# Fitting a minibinder to a strand and a helix on a peptidase A2 domain

A binder for this site has to reconcile different kinds of chemistry in a small space. The target, a peptidase A2 domain-containing protein from an unclassified Candidatus Omnitrophota bacterium, presents an exposed strand beside a short helix, with greasy side chains interspersed among charges and backbone polar groups. Every structure and binding effect here is computed rather than measured, and may be mistaken.

The target: MNKFNLDADKGIILCKAKLTNKKSSVILKLAVDTGASATMVSIEAAMAIGINPSRSIHSVEVSTASGMILAPIIKIPSFKCFGVEVKNLQVFCHTLPPQSPVEGLLGLNFLKDAKVIIDFSRNIIEIPHKIWGRSVYF

The 84-residue starting binder: MKKFKITDIKQGKNEIIIEATYGDRSYILEAVKDDDDDDVYTFILYDKDTGKTLFYISLYVDNNPKKVLKQAKRLLRYVITMLQ

Backbone model:
């Protein structure tokens, strides 16, 4: 079972994600958002690993506080978070406010096959490791 | 054909300043250690001729001078060529 310390920032569960494209890697600060169906990274994060979001042929409409926007979809060749790697994870790209404490949101398309346990009393996040039927269901 | 060339690097304890040219334009990238987290650097790219900020991002990079410099050089090349 994998355990990860919660970030001390109140109201936001923060995590580190390693994004790799070819020989370029970055480690981003993301907010865990179980209310988001898709993972989002900043446009700047995509550019930092050599991916140009403006060249994507696919986009998604995203509802924001100020209205609907059209956000490009890209594939991240290797997306590693919480000790789990997802190949070719689809994410959408958008600009974050300049004061944003994160470079994106970790959404359900990353978490969909995981059991995520948030233990606030111990200040940890646990993700059960799945290897050859080692998963335990209640 | 535009050529990318690093023309100067100044590396201090808490910051790196890289100058580069791409075609006829000059650029500066600053990598500055975060005040609150020794493992975080903010990378800021600006057009040297206009002073306009073109790009910035905060990344986890181990507080290792060689790793920070490598990340800074890579960002500089990728972002400058992509902004064309």
């Amino acid at each position: 079972m994998n355990k990860f310390n919660l970030d001390a920032d109140k109201g936001i569960i923060l995590c580190k994600a390693k994004l790799t494209n070819k020989k370029s890697s970055v480690i981003l600060k993301l907010a865990v958002d179980t209310g988001a169906s898709a993972t989002m990274v900043s446009i700047e994060a995509a550019m930092a690993i050599g991916i140009n979001p403006s060249r994507s042929i696919h986009s998604v409409e995203v509802s924001t506080a100020s209205g609907m926007i059209l956000a490009p979809i890209i594939k991240i060749p290797s997306f590693k978070c919480f000790g789990v790697e997802v190949k070719n994870l689809q994410v959408f790209c958008h600009t974050l406010p300049p004061q944003s404490p994160v470079e994106g949101l970790l959404g359900l398309n990353f978490l969909k096959d995981a059991k995520v346990i948030i233990d606030f009393s111990r200040n940890i996040i646990e993700i059960p490791h799945k290897i050859w039927g080692r998963s335990v269901y209640f | 054909m535009k050529k990318f060339k690093i023309t100067d690097i100044k590396q201090g304890k808490n910051e790196i300043i890289i100058e580069a040219t791409y075609g006829d334009r000059s650029y500066i990238l600053e990598a500055v250690k975060d005040d609150d987290d020794d493992d975080v650097y903010t990378f800021i790219l600006y057009d040297k001729d206009t002073g306009k900020t073109l790009f910035y991002i905060s990344l986890y990079v181990d507080n290792n001078p060689k790793k920070v410099l490598k990340q800074a050089k890579r960002l500089l090349r990728y972002v400058i060529t992509m902004l064309q």

The binder meets the site with a strand carrying Phe55 to Tyr60 and a helix carrying Gln71 to Leu83. Each candidate is made by mutating the incumbent, the best binder so far, and is judged against it.

## The binder's central strand residues

Where does Ile57→Leu stand relative to the incumbent? Far behind in predicted binding. Ile57 nestles against the target's Glu44, Ala45 and Glu103, while the leucine candidate cannot be placed reliably. Moving the side chain's branch point may disturb the fit, at least in this starting binder.

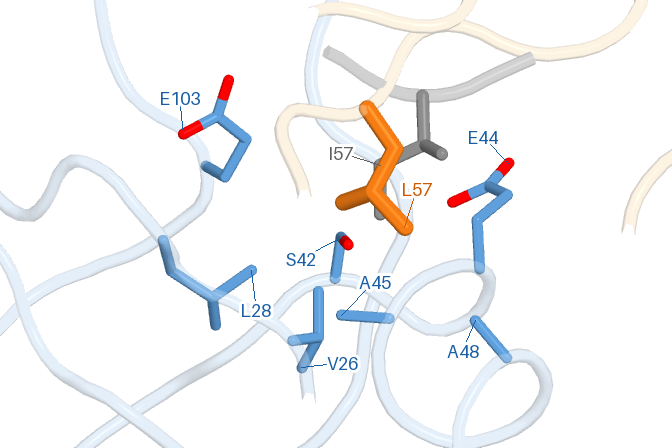
Ile57→Leu near the target's Glu44, Ala45 and Glu103, with the old side chain gray, the new one orange and target residues blue. The close-ups each come from a single predicted structure, whose polar contacts are dashed; only those that persist from model to model count as bonds in the text.

What's the verdict on Ile57→Leu with Leu59→Glu and Gln71→Ile? Strongly unfavourable for predicted binding. Leu59 originally rests on the target's Val26, and Gln71 grazes Ser25, Val26 and Ala48. No dependable complex emerges. A carboxylate is a poor partner for valine, but Ile57→Leu alone could account for the drop.

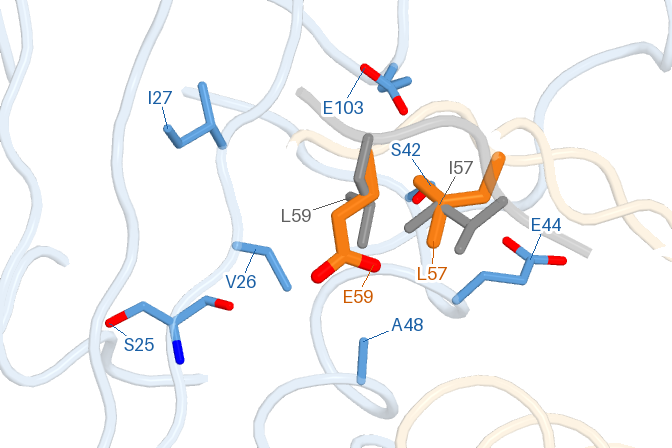
Ile57→Leu and Leu59→Glu beside the target's Val26, Glu44 and Glu103.

## The patch around the target's Met47

Does combining Tyr78→Phe, Val79→Pro and Met82→Leu gain or lose affinity? It is predicted to lose affinity. Position 78 gives up the target's Ser24 and Ile49, keeps Gly50 and picks up Met47. Leu82 reaches only Met47, where methionine also covered Gly50, Ile51 and Asn52. Pro79 loses valine's faint touch on Met47 and may strain the binder's helix.

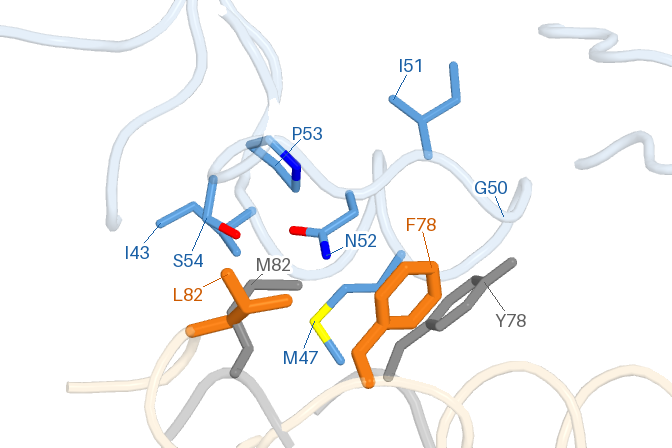
Tyr78→Phe and Met82→Leu near the target's Met47, Gly50 and Asn52, with the old binder laid onto the new pose.

Is the trio Phe55→Asn, Tyr56→Phe and Leu59→Phe beneficial, detrimental or neutral? Highly detrimental in the prediction. Originally, Phe55 lies over the target's Glu44 and Met47, Tyr56 skims Glu44 and Pro98, and Leu59 meets Val26. The candidate's placement is uncertain, so lost hydrophobic cover at 55 and crowding at 59 are only possibilities.

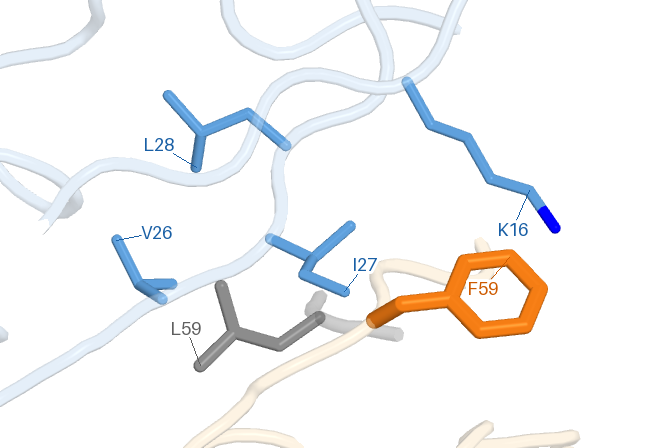
Leu59→Phe beside the target's Val26, Ile27 and Leu28.

Where does Phe55→Val alone leave the binder? Well behind the incumbent in modelled binding, with no settled position on the target. Valine is still hydrophobic, but it is probably too short to span the target's Glu44 and Met47 as the ring does.

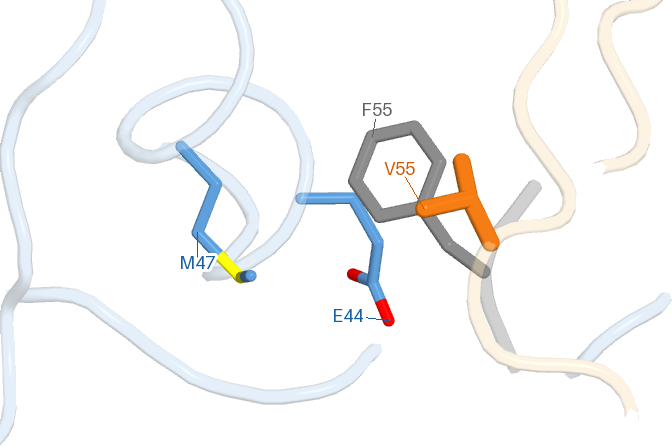
Phe55→Val by the target's Glu44 and Met47, overlaid on the earlier pose.

How should we judge Tyr78→Phe, Val79→Leu and Met82→Tyr together? Very unfavourable, with much weaker binding expected. These binder helix positions normally cover the target from Met47 to Asn52, but the new arrangement is unresolved. Extra bulk at 79 and 82 might crowd that surface, though no single mutation can be blamed.

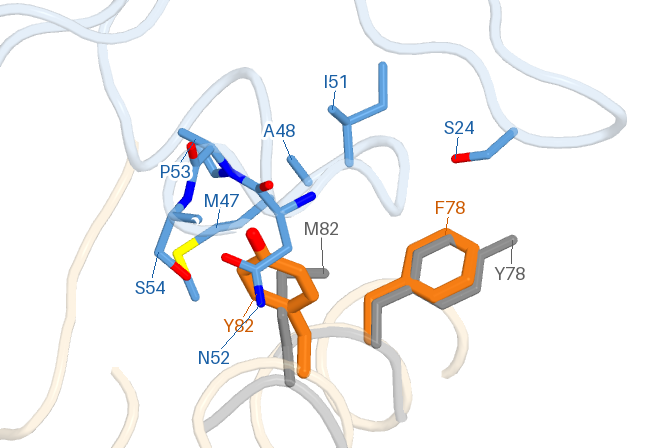
Met82→Tyr and Tyr78→Phe near the target's Ser24, Met47 and Asn52, overlaid on the earlier pose.

## Along the target's helix

Does Ile57→Phe add affinity or cost it? It costs a great deal of predicted affinity and leaves no trustworthy complex. The space that isoleucine fills by the target's Glu44, Ala45 and Glu103 may be too tight for a rigid ring.

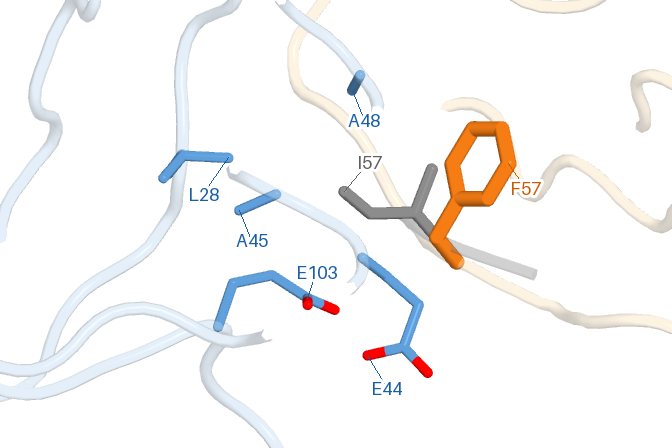
Ile57→Phe among the target's Glu44, Ala45 and Glu103, overlaid on the earlier pose.

Which label suits Met82→Val? Severely detrimental, as computed, and the binder's position becomes doubtful. Methionine's long, flexible chain follows the target from Met47 into the loop at Gly50, Ile51 and Asn52. Valine probably lacks that reach, and it is also less comfortable in a helix.

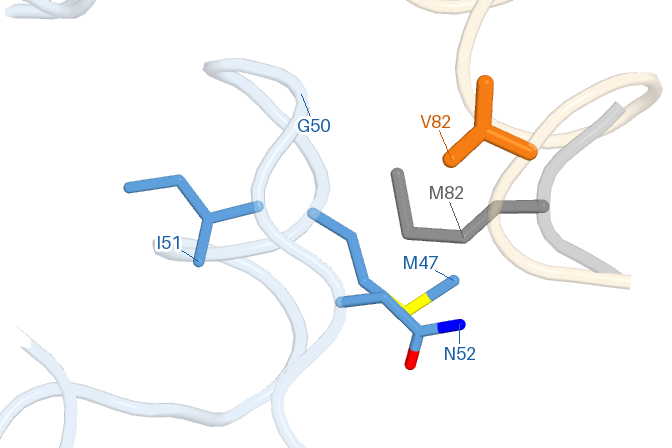
Met82→Val by the target's Met47, Gly50, Ile51 and Asn52, overlaid on the earlier pose.

How does Ile57→Arg compare with the incumbent? It trails badly in predicted binding. A positive charge might seem to suit the target's Glu44 and Glu103, yet no credible docking results. The position appears to need compact nonpolar contact with Ala45 and the glutamates' carbon stems.

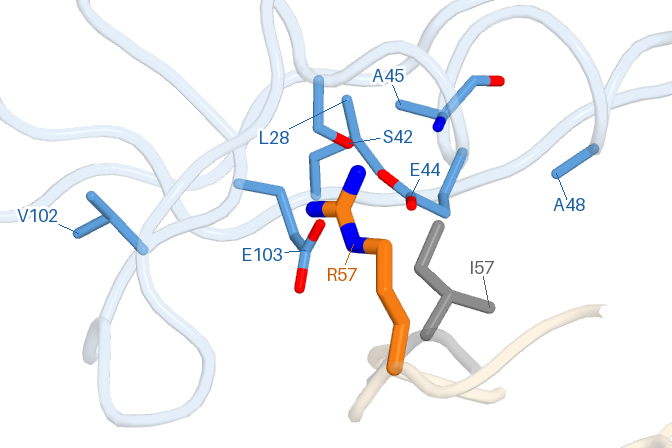
Ile57→Arg near the target's Glu44, Ala45 and Glu103, overlaid on the earlier pose.

## The target's exposed strand and the rim

What's the verdict on Phe55→Lys, Tyr60→Trp and Gln71→Gly? Deeply unfavourable for computed binding. Tyr60 ordinarily lies against the target's Lys16, Ile27, Leu28 and Lys29, and its backbone hydrogen bonds to that of Ile27. Enlarging it, removing the ring at 55 or loosening the binder's helix with glycine could each hurt, and the uncertain complex cannot separate them.

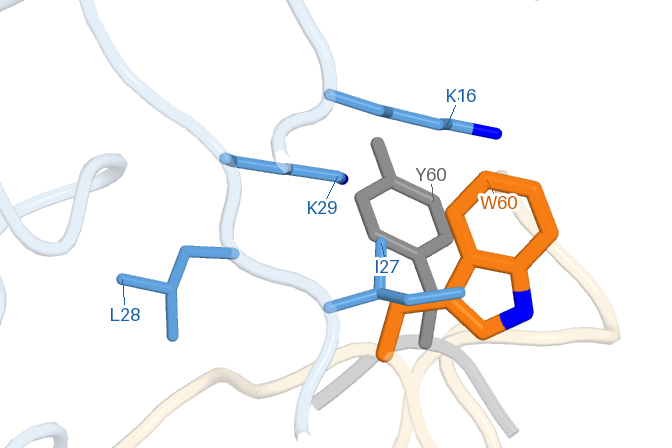
Tyr60→Trp beside the target's Lys16, Ile27 and Lys29.

Is affinity gained or lost with Arg74→Glu? Much is lost in the prediction, along with any clear binding position. Arg74 leans on the target's Ser24, a modest contact that does not explain so large an effect of reversing its charge.

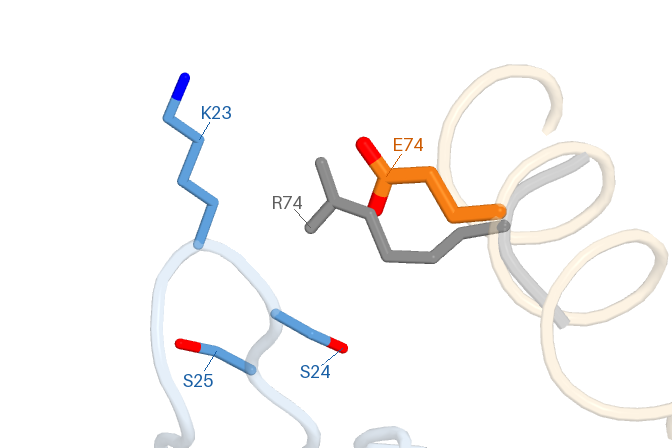
Arg74→Glu near the target's Lys23, Ser24 and Ser25, overlaid on the earlier pose.

Do Tyr56→Asn, Leu75→Val and Leu83→Trp count as beneficial, detrimental or neutral? About neutral for predicted binding, so the incumbent stays. Asn56 still grazes the target's Glu44 but no longer Pro98, and Val75 loses leucine's contact with Ala48. Trp83 keeps contact with the target's Met47, while the binder's Phe55 slips off it. The larger tryptophan may offset those losses.

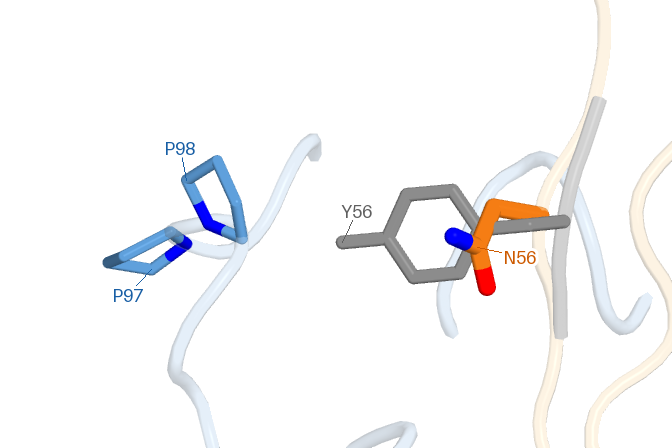
Tyr56→Asn near the target's Pro97 and Pro98.

Where do Ile57→Asn, Tyr60→Trp and Arg74→Ser put the binder? Far behind in expected binding, without a convincing complex. The mutations alter contacts at the target's Ala45, Ile27 and Ser24 simultaneously. Putting a polar amide in isoleucine's snug spot is one plausible cost.

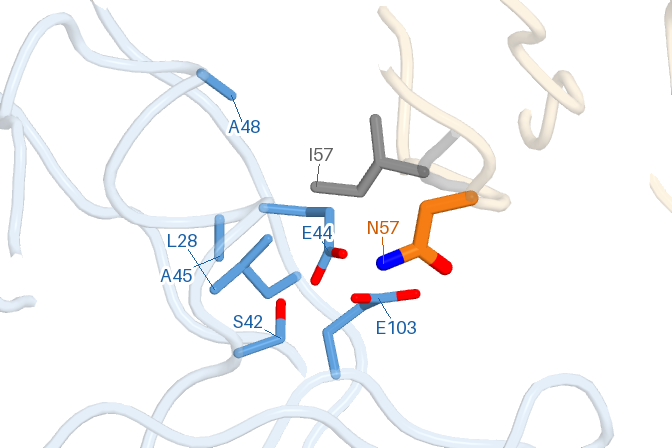
Ile57→Asn among the target's Glu44, Ala45 and Glu103, overlaid on the earlier pose.

What should we make of Tyr60→Phe? It is sharply unfavourable for predicted binding, and the docking turns unreliable. Only a hydroxyl is removed, and tyrosine's hydrogen bond to the target's Ile27 uses backbone alone. The hydroxyl may suit the polar surroundings of Lys16 and Lys29, but the contacts do not establish this.

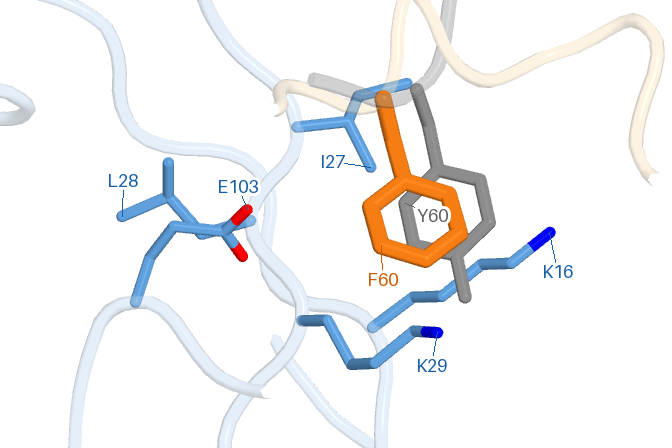
Tyr60→Phe beside the target's Lys16, Ile27 and Lys29.

Does Ser58→Ile raise or lower affinity? It lowers modelled affinity greatly and leaves the binder's placement unclear. Serine only brushes the target's Glu103, so a bulky, greasy replacement may crowd that carboxylate or cut it off from water.

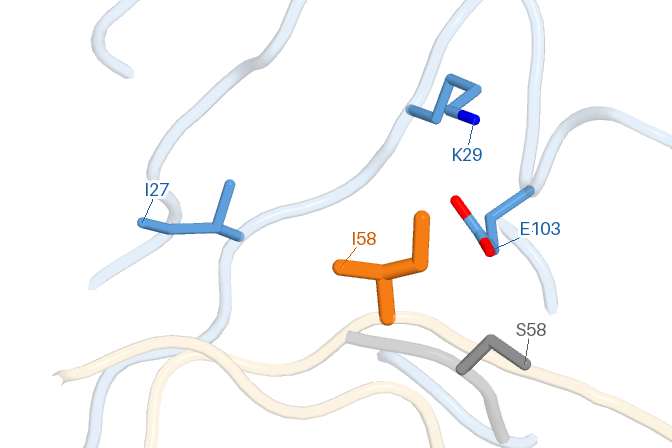
Ser58→Ile near the target's Ile27, Lys29 and Glu103.

## Around the target's Glu44 and Gly50

Which label does Tyr56→Lys earn? Strongly beneficial in the prediction, and it becomes the incumbent. Like tyrosine, lysine only skims the target's Glu44 and Pro98, while the binder's Tyr78 gains contact with the target's Ala48. Attraction to nearby glutamates could help, but no salt bridge appears, and the contacts hardly explain the size of the gain.

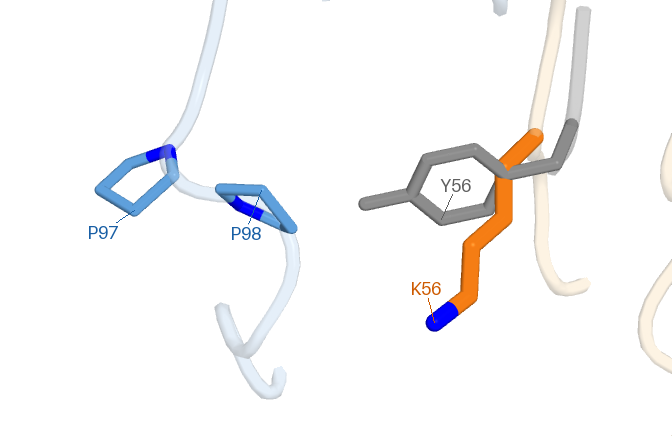
Tyr56→Lys near the target's Pro97 and Pro98.

Where does adding Asp38→Ser, Leu59→Met and Tyr78→Asn stand against the Lys56 incumbent? Ahead in predicted binding, so all three are carried forward. Position 38, in a binder loop, makes no lasting target contact before or after, and Met59 takes over leucine's place on the target's Val26.

Tyr78 lay across the target's Ser24, Ala48, Ile49 and Gly50. Asn78 keeps Gly50 and hydrogen bonds to Ser24 and the backbone of Ala48. The binder's Gln71 now hydrogen bonds to the target's Ser25 backbone, and Arg74 shifts from Ser24 to lie along Lys23 and bond to its backbone. This polar network plausibly helps, although no mutation can be credited alone.

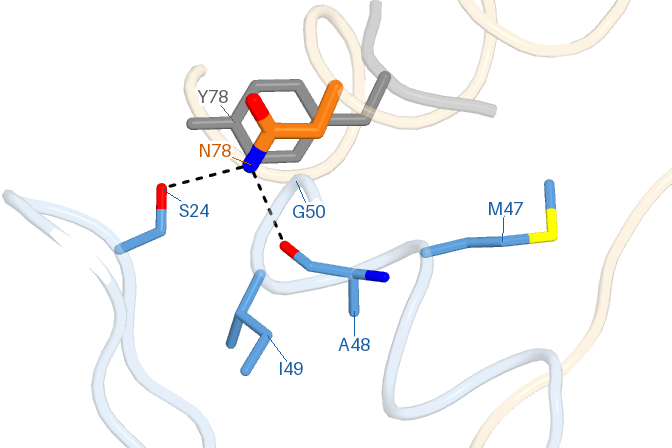
Tyr78→Asn beside the target's Ser24, Ala48 and Gly50.

What's the verdict on Phe55→Val, Ile57→Leu and Arg74→Thr? Roughly neutral for computed binding, and they are not kept. Val55 retains the target's Glu44 but loses Met47, and Leu57 preserves isoleucine's contacts. Thr74 gives up Lys23 and just grazes Ser24. The first two mutations were each very costly in the starting binder, so the revised interface may be more forgiving.

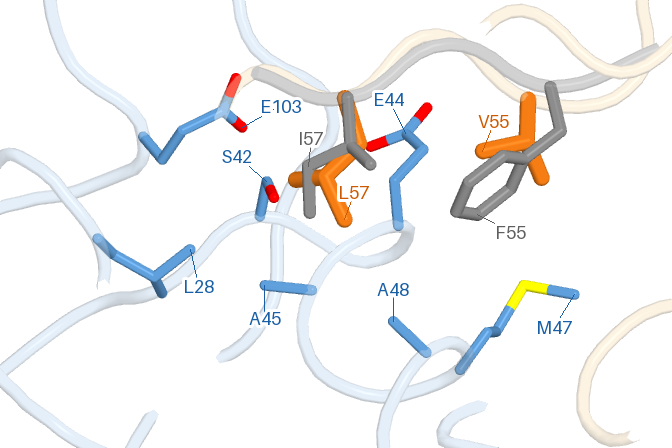
Ile57→Leu and Phe55→Val by the target's Glu44, Ala45, Met47 and Glu103.

Does Met82→Asp gain or lose affinity? It loses predicted affinity, and the incumbent stays. Asp82 forms a salt bridge with the target's Arg55 and keeps contact with Asn52, adding a hydrogen bond through its backbone, but abandons Met47, Gly50 and Ile51. The binder's Phe55 also leaves Met47, while Arg74 regains the target's Ser24. An exposed ion pair apparently cannot repay the lost hydrophobic cover.

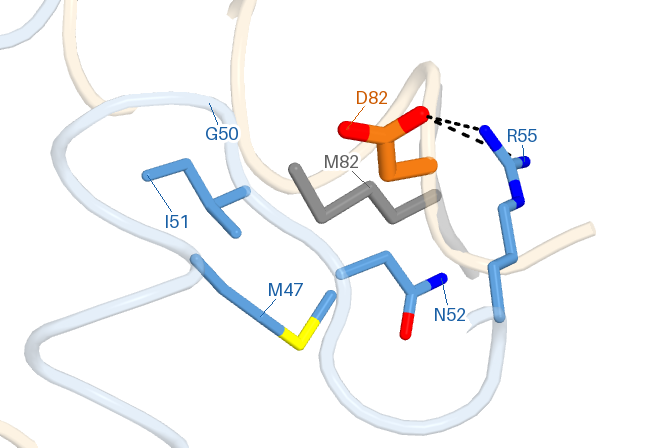
Met82→Asp near the target's Met47, Asn52 and Arg55.

## What this surface asks of a binder

The best design carries Asp38→Ser, Tyr56→Lys, Leu59→Met and Tyr78→Asn. It forms a confidently modelled complex and is predicted to bind far better than the start.

Its sequence: MKKFKITDIKQGKNEIIIEATYGDRSYILEAVKDDDDSDVYTFILYDKDTGKTLFKISMYVDNNPKKVLKQAKRLLRNVITMLQ

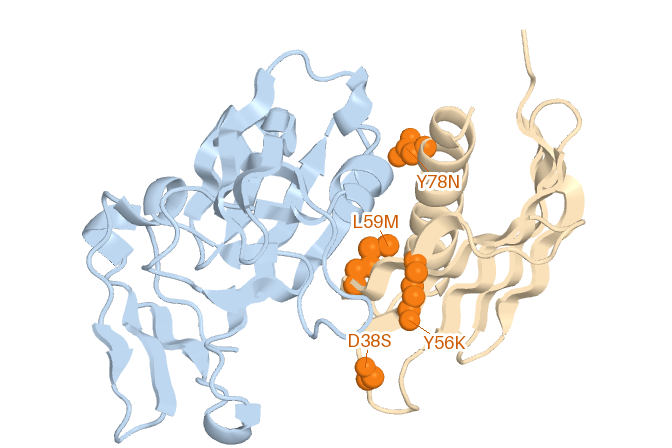
The whole final complex, with the target pale blue, the binder pale orange and side chains that differ from the start as orange spheres.

The predictions favor hydrophobic cover on the target's helix. The binder's Phe55, Val79 and Met82 gather around the target's Met47, Leu75 meets Ala48, and position 57 needs a compact aliphatic side chain by Ala45. Methionine's reach at 82 outperforms both valine and aspartate.

Along the binder's strand, they favor lysine at 56, a small serine at 58, whose backbone bonds to the target's Glu103, and methionine or leucine at 59 against Val26. Tyr60 is best kept with its hydroxyl, its backbone paired with the target's Ile27. On the binder's helix, the preferred design uses Gln71, Arg74 and Asn78 to hydrogen bond with the target's Lys23 to Ser25 stretch and the backbone of Ala48.

They argue against a ring or arginine at 57, bulk at 58, glutamate at 74, and trading the hydrophobic contact at 82 for a salt bridge. Smaller changes, such as valine at 55 or leucine at 57, appear tolerable only with a suitable surrounding interface.